Mutating a minibinder against an Actinomycetes DUF952 domain-containing protein

The starting design is a helical minibinder of 93 residues: QEESEEERRRLFEKYYDIVEEYKEKFKENGDDDLADFFFSFFYLASGNPDAFDYFLDFLQQNKDLDIEDFAKEFIQFISDFMYNPRLLDLLRQ

Its target is a DUF952 domain-containing protein from Actinomycetes, possibly a single domain of it: MIYHLAEPADWEQAHDSGAYDSSTRGIRLEQQGFIHACKDHDQLKRVAQTIYADKPQLLLLTMDEEKLEAAGLEVRYEPGDSRDPNSEVFPHIYGGAIPLDLIECERYQA

Predicted structure:
């Protein structure tokens, strides 16, 4: 299982289009080239406390990597700092927007 | 301590108009969400002197780019900065 923090507005927009295409706060998949994700709850909490520190309500999106791969998306674990190949790795989801039926959504509990 | 807070406030005020210019350029290019995050990031980073220095260095290094190339550099900066455990810890204070 891998995780992603979503703003409610981006999740609502995904229902209109049928697929989720936000990479991280303020940055769309088409701009980044992949969707940022977290490998565990420790990474998720750190992202919530920094990037989203001023956001009172977030959604926790949970995805199965095997189901993502079966749907033609690719999960790559890449260094968080592209300048340091030894930095902590984060999952990046390549291949396009994520169909909503591959995503379990719930309120993020900090 | 108080002098450090005064210097950050001075730099924030000095760069505010520049950051607003970039925000408006992002909006003119159709990147409203990126514009809002860019401005919000300025506020978030200003609460930590090391994070703020990284952001101001980013602005100086990229000041001559057109807005599309600047956006690409900012997106890469966020990827390297925000999803880097060392830099994430700086922003948490």

All structures and binding outcomes here are a model's in silico predictions, not measurements. Target residues are always labelled as such, and all others belong to the binder.

Along binder helix 2, L34 makes a backbone-to-backbone hydrogen bond with target G26, F37 rests on target R25 and I51, and S40 hydrogen-bonds to target R25. On helix 4, I75 and I78 lie against target I27, M82 meets target T50 and I51, and D80 hydrogen-bonds to target S82. In the following loop, Y83 sits among target T24, H36, V47, I51 and F90, while N84 hydrogen-bonds to target D81. Helix 5 places L88 and L91 on target T50.

Each step mutates the incumbent, the best design so far, and is judged against it.

1. S40A/I75M appears detrimental to predicted binding. In the incumbent, S40 hydrogen-bonds to target R25, and I75 fits against target I27, Q31 and Q32. Alanine lacks the hydroxyl for that bond, and methionine replaces a branched side chain with a longer, flexible one. The variant has no reliable placement on the target, and either mutation could be responsible.

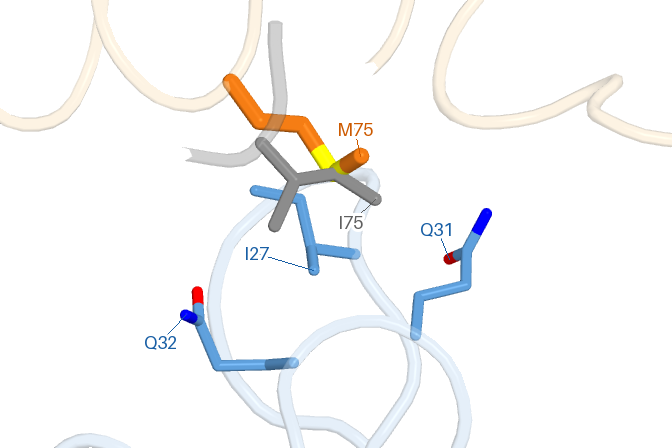
Binder I75M beside target I27, Q31 and Q32, with the old side chain gray, the new one orange and target residues blue. The close-ups each come from a single predicted structure, whose polar contacts are dashed; the text goes by what most predictions agree on, which may be fewer bonds.

2. The change is L44F, and the computed verdict is destabilizing for binding. L44, on helix 2, only grazes target R25, T50, I51, A53 and D54. A ring might be expected to close that gap, but the model cannot place this variant with confidence. The space may be too limited for a rigid aromatic group.

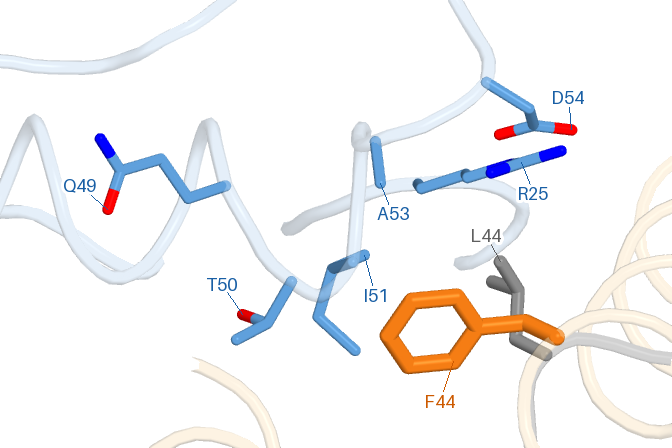
Binder L44F with target R25, T50, I51, A53 and D54.

3. From what the model says, I75L likely diminishes binding greatly. The fit of I75 against target I27, Q31 and Q32 gives way to an uncertain complex. Leucine matches isoleucine in size and is similarly nonpolar, so this single mutation suggests that shape matters here, perhaps the branch next to the backbone.

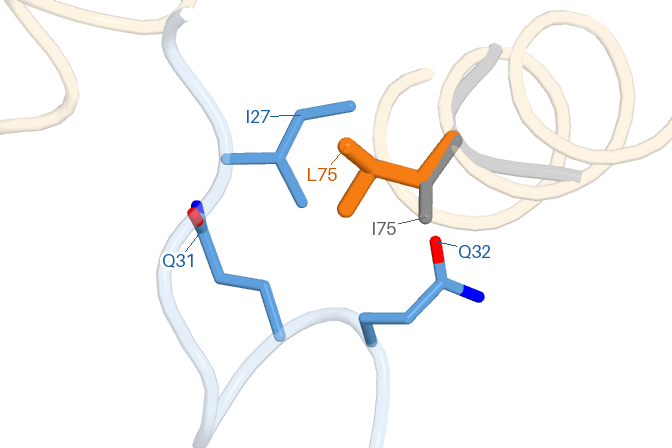
Binder I75L, overlaid on the incumbent's pose, with target I27, Q31 and Q32.

4. Basically, L44D/I78V/L88Q pushes predicted binding downward. No dependable arrangement emerges, so the old contacts are the only guide. D44 would bring a negative charge near target D54, V78 shortens a side chain resting on target I27, and Q88 puts an amide where leucine meets target T50. Their separate costs are unknown.

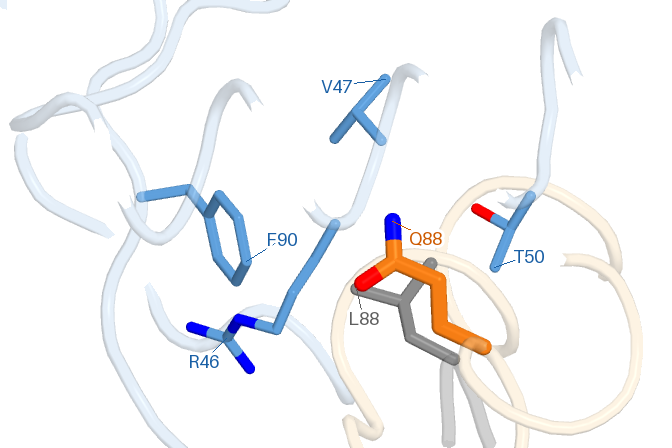
Binder L88Q, overlaid on the incumbent's pose, with target R46, V47, T50 and F90.

5. F37L/I75Y/Y83M appears severely detrimental to modelled binding. It removes the ring lying on target R25 and I51, adds bulk beside target I27, and gives up the tyrosine that hydrogen-bonds to target T24 and contacts target H36, V47, I51 and F90. The model finds no convincing fit, plausibly because several packing sites are disturbed together.

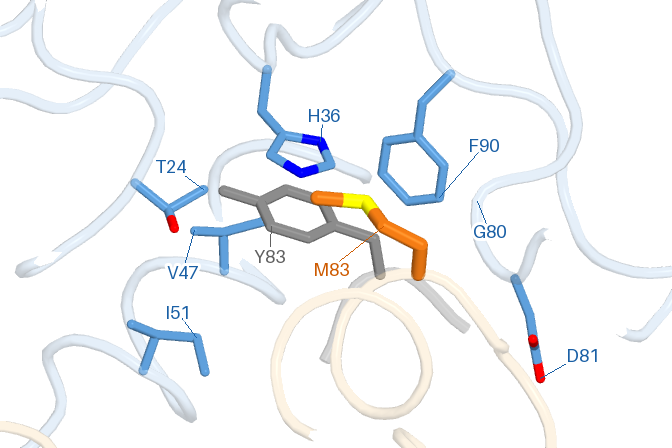
Binder Y83M among target T24, H36, V47, I51 and F90.

6. For the variant L34M/D80E/P85A, the predicted verdict is strongly destabilizing for binding. L34 bonds to target G26 through its backbone, D80 hydrogen-bonds to both backbone and side chain of target S82, and P85 touches target E88. Glutamate may overreach the serine, and losing proline may loosen the start of helix 5, but the new complex is too uncertain to tell.

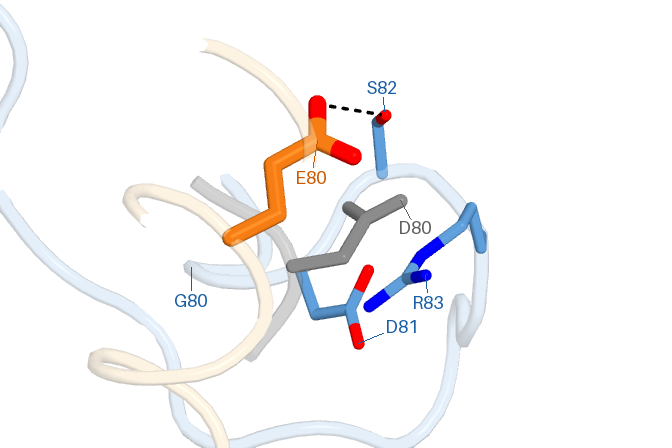
Binder D80E beside target G80, D81, S82 and R83.

7. According to the model, L88R likely weakens binding. L88 rests against target T50, whereas the arginine variant has no trustworthy position on the target. A long, positive side chain may be a poor match for this target helix, which carries its own positive charge at target R46.

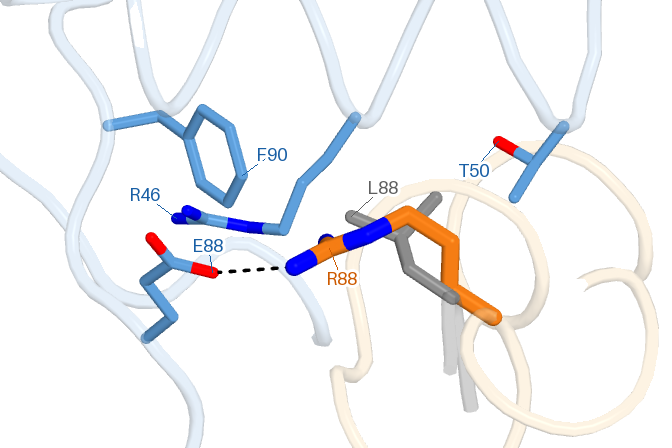
Binder L88R with target R46, T50, E88 and F90.

8. In short, N84S pushes predicted binding upward. N84 both touches and hydrogen-bonds to target D81, and serine keeps the touch without the bond. The contacts alone do not explain the gain, though a smaller residue may sit more easily against this target loop. The N84S design becomes the incumbent.

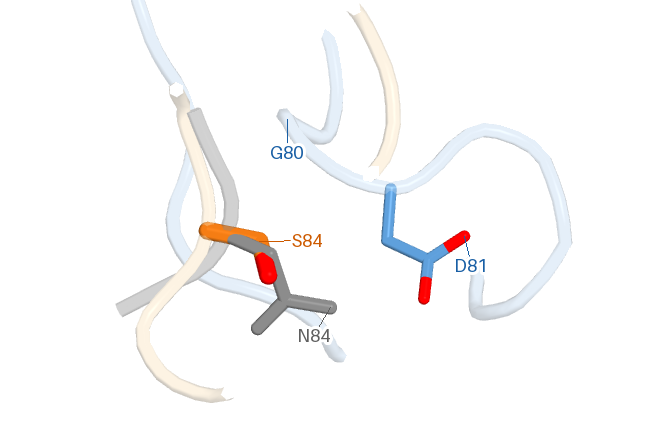
Binder N84S next to target G80 and D81.

9. Y83I appears detrimental to computed binding. Isoleucine keeps contact with target F90 and picks up target G80 and D81, but loses target T24, H36, V47 and I51, including the hydrogen bond. M82 now reaches target H36 and V47, while D80 loses a hydrogen bond to target S82. The site seems to need tyrosine's reach and hydroxyl.

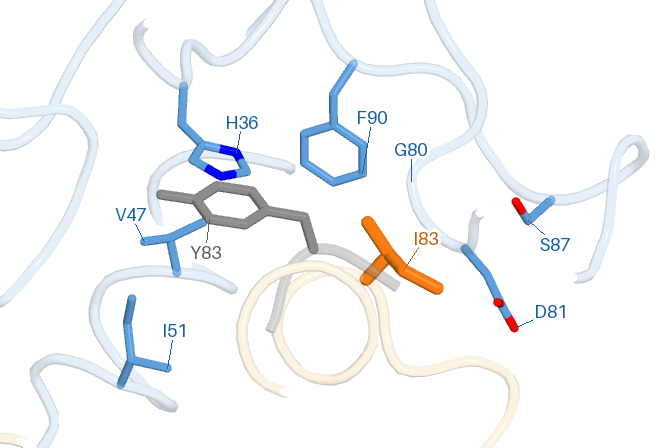
Binder Y83I with target H36, V47, I51, G80, D81 and F90.

10. The change is L44I/D80T, and the modelled verdict is about neutral for binding. I44 skims much the same surface as L44. T80 removes the negative charge beside target D81 and keeps a hydrogen bond to target S82, but loses the one to its backbone. These effects may cancel. M82 also gains contact with target T50, and the incumbent stays.

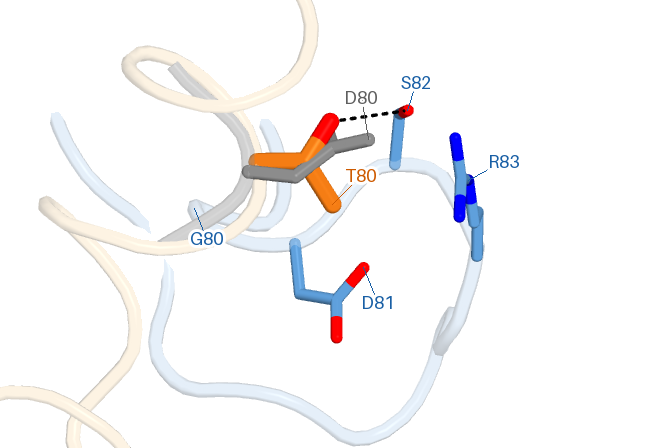
Binder D80T beside target G80, D81, S82 and R83.

11. From what the model says, L34S/M82N likely diminishes binding sharply. The incumbent has the L34 backbone bonded to target G26 and M82 against target I51, while the variant cannot be placed reliably. Asparagine is probably a poor partner for that isoleucine. Serine could still make the backbone bond, though it may support helix 2 less well.

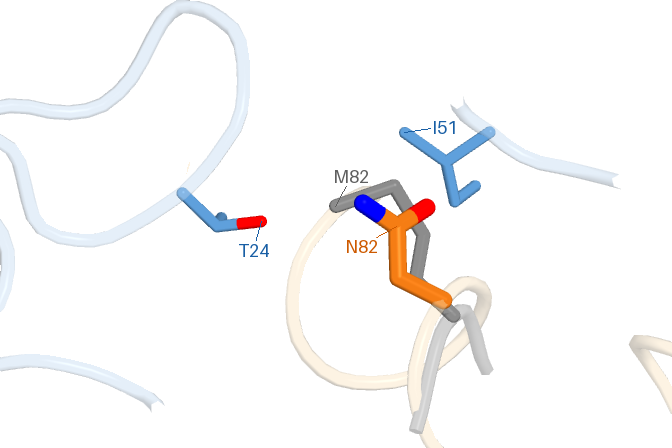
Binder M82N with target T24 and I51.

12. Basically, I75V/D80Y/P85D moves expected binding downward. V75 keeps the same partners as I75, and S79 gains a hydrogen bond to target Q32. However, Y80 merely leans on target S82 where aspartate hydrogen-bonds to it, and D85 sets a negative charge near target E88. The lost bonds and new repulsion are plausible causes, though neither is isolated.

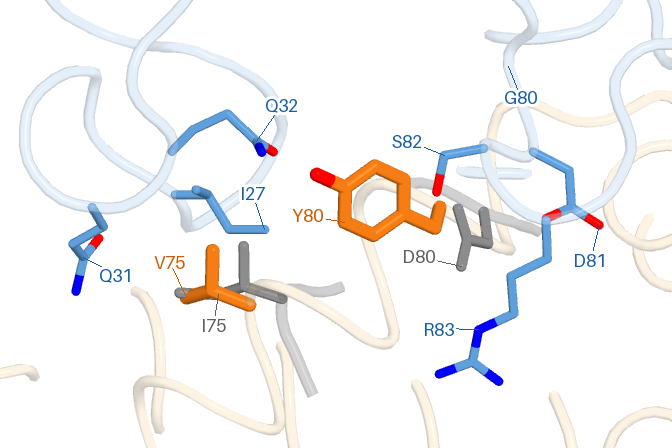
Binder D80Y and I75V with target I27, Q31, Q32, D81 and S82.

13. M82A/L87G appears highly beneficial to predicted binding. A82 still touches target I51, and G87 grazes target T50 where L87 has no steady contact. F41, L44 and I78 now settle against target I51, while Y83 leaves it and L88 leaves target T50. Removing bulk may let helices 2 and 4 close around this nonpolar residue. Neither mutation can take the credit alone, and both join the incumbent.

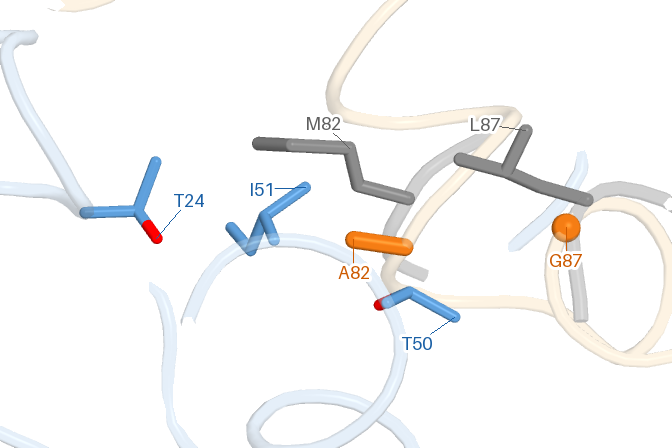
Binder M82A and L87G with target T24, T50 and I51.

14. For L44W/D80I/A82D, the computed verdict is strongly destabilizing for binding. In the incumbent, L44 and A82 both contact target I51, and D80 hydrogen-bonds to target S82. The variant yields no credible complex. A large ring and a carboxylate could each disrupt the nonpolar cluster, and isoleucine's side chain cannot make aspartate's hydrogen bonds.

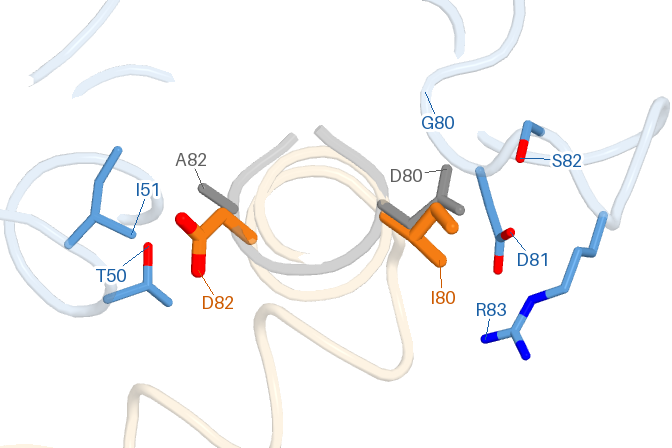
Binder A82D and D80I, overlaid on the incumbent's pose, with target T50, I51, D81 and S82.

15. By the model's account, I78K likely reduces binding greatly. I78 bridges target I27 and I51. Lysine keeps only the former and adds a hydrogen bond to the backbone of target R25. Although Y83 regains target I51, F41 and L44 lose it, and the backbone bond between L34 and target G26 disappears. The new polar contact seems a poor exchange for the nonpolar bridge.

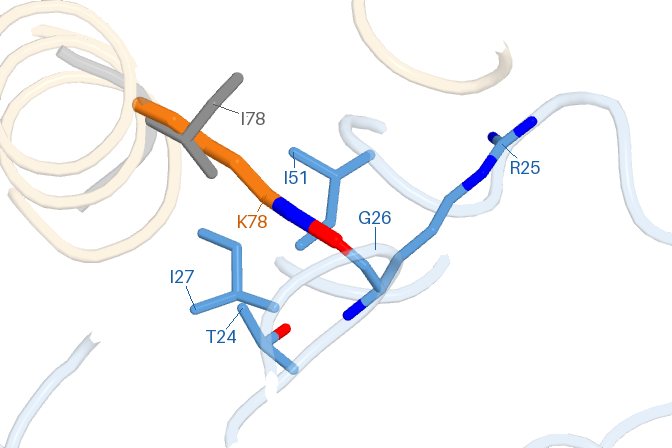
Binder I78K with target T24, R25, G26, I27 and I51.

16. Put simply, L88A/L91M/R92N pushes modelled binding upward. A88 touches target R46 as L88 does in the incumbent, M91 takes over the contact with target T50, and neither R92 nor N92 has a steady partner. The unchanged contacts leave the gain unexplained, though less bulk or less positive charge near target R46 might help. All three mutations enter the incumbent.

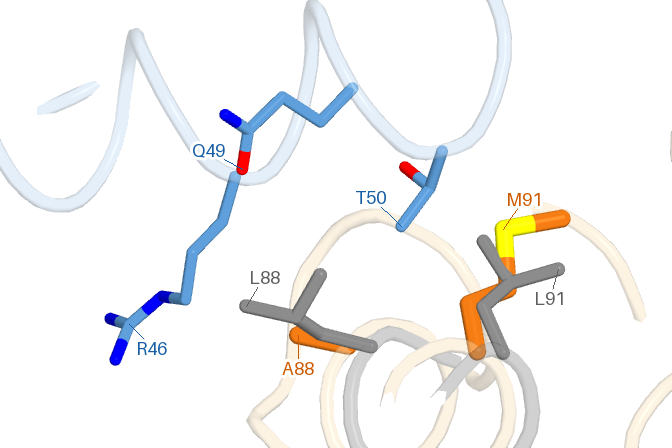
Binder L88A and L91M with target R46, Q49 and T50.

17. F41Y/Y83W appears severely detrimental to predicted binding. W83 keeps a hydrogen bond to target T24 and adds target C38 and I51 to its neighbours, and P85 gains target E88. Yet Y41 only brushes target I51, I78 loses it, F81 leaves target T50, and S79 loses its hydrogen bond to target H36. Either the larger ring or the added hydroxyl may displace the surrounding packing.

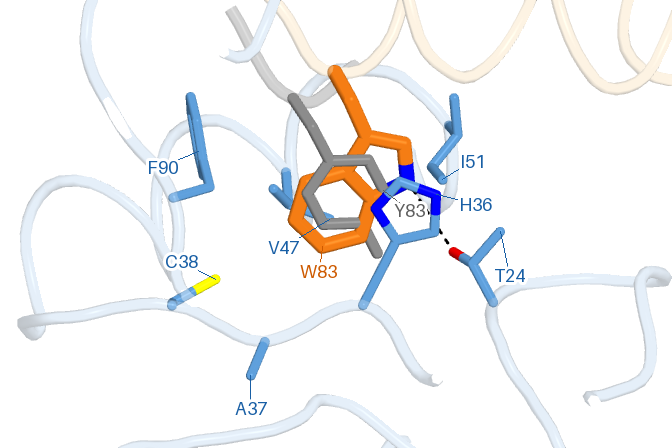
Binder Y83W among target T24, H36, C38, V47, I51 and F90.

18. The change is D33S/A35G/L44I, and the predicted verdict is about neutral for binding. S33 removes a like charge near target D10 but has only a light touch on target G26. Position 35 has no steady contact before or after. I44 trades target I51 for target A53, and L34 gains target I27. Small effects may offset one another, and the incumbent stays.

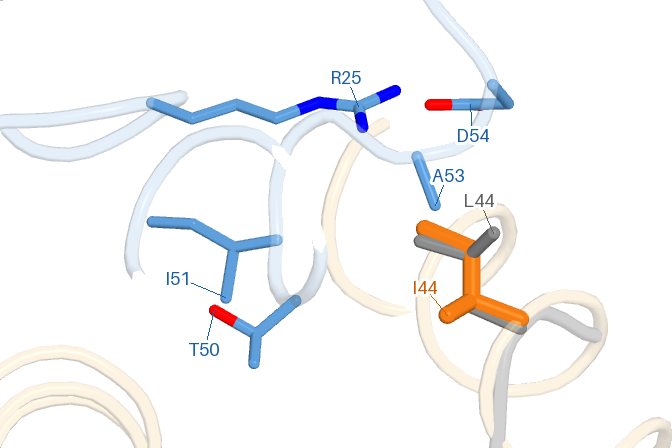
Binder L44I with target R25, T50, I51, A53 and D54.

19. From what the model says, L44I alone likely has little or no effect on binding. The side chain again keeps target D54 and shifts from target I51 to target A53. This position seems to accept either branching pattern, unlike position 75. The mutation is not carried forward.

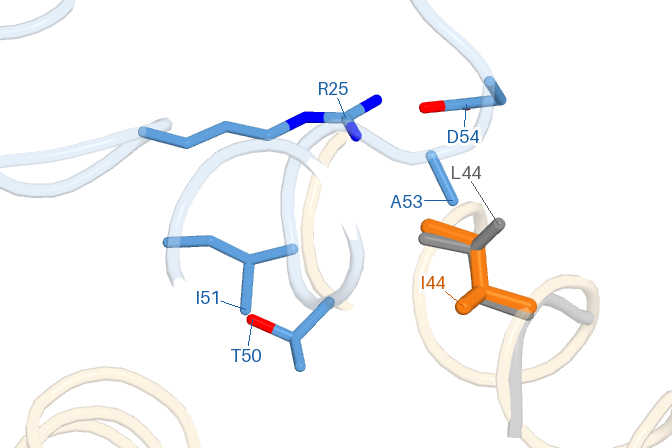
Binder L44I beside target R25, T50, I51, A53 and D54.

The best design is the incumbent from step 16, carrying M82A/N84S/L87G/L88A/L91M/R92N. Its interface is modelled with confidence, and its predicted binding is far better than that of the start.

Final sequence: QEESEEERRRLFEKYYDIVEEYKEKFKENGDDDLADFFFSFFYLASGNPDAFDYFLDFLQQNKDLDIEDFAKEFIQFISDFAYSPRGADLMNQ

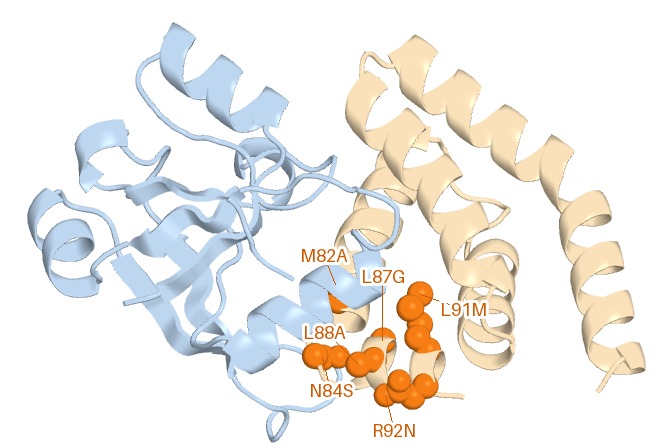
The whole final complex, with the target pale blue, the binder pale orange and side chains that differ from the start as orange spheres.

The predictions favor a close nonpolar fit around target I51 and I27. F37, F41, L44, I78 and A82 gather on the first, while I75 and I78 cover the second. Isoleucine is preferred over leucine at 75 and over lysine at 78, both by a wide margin. Position 44 takes leucine or isoleucine, but fares worse with phenylalanine. At 83 the predictions favor tyrosine, hydrogen-bonded to target T24 and set against target H36, V47 and F90, although isoleucine is the only replacement tested alone.

Around this core, the favored design keeps hydrogen bonds from D31 to target Q31, the L34 backbone to target G26, S40 to target R25, and D80 to target S82. Unmutated residues also acquire partners: Y54 bonds to target R83, S79 to target H36, and R86 forms a salt bridge with target D81.

From the end of helix 4 into helix 5, the predictions mostly favor smaller side chains: serine at 84, alanine at 82 together with glycine at 87, and alanine at 88 together with M91 and N92. They disfavor arginine at 88 and, on the weaker evidence of combined mutations, polar residues at 82, bulky nonpolar or aromatic residues at 80, and an acid facing target E88. Above all, they argue against adding bulk or a hydrogen bond at the expense of the packing around target I51.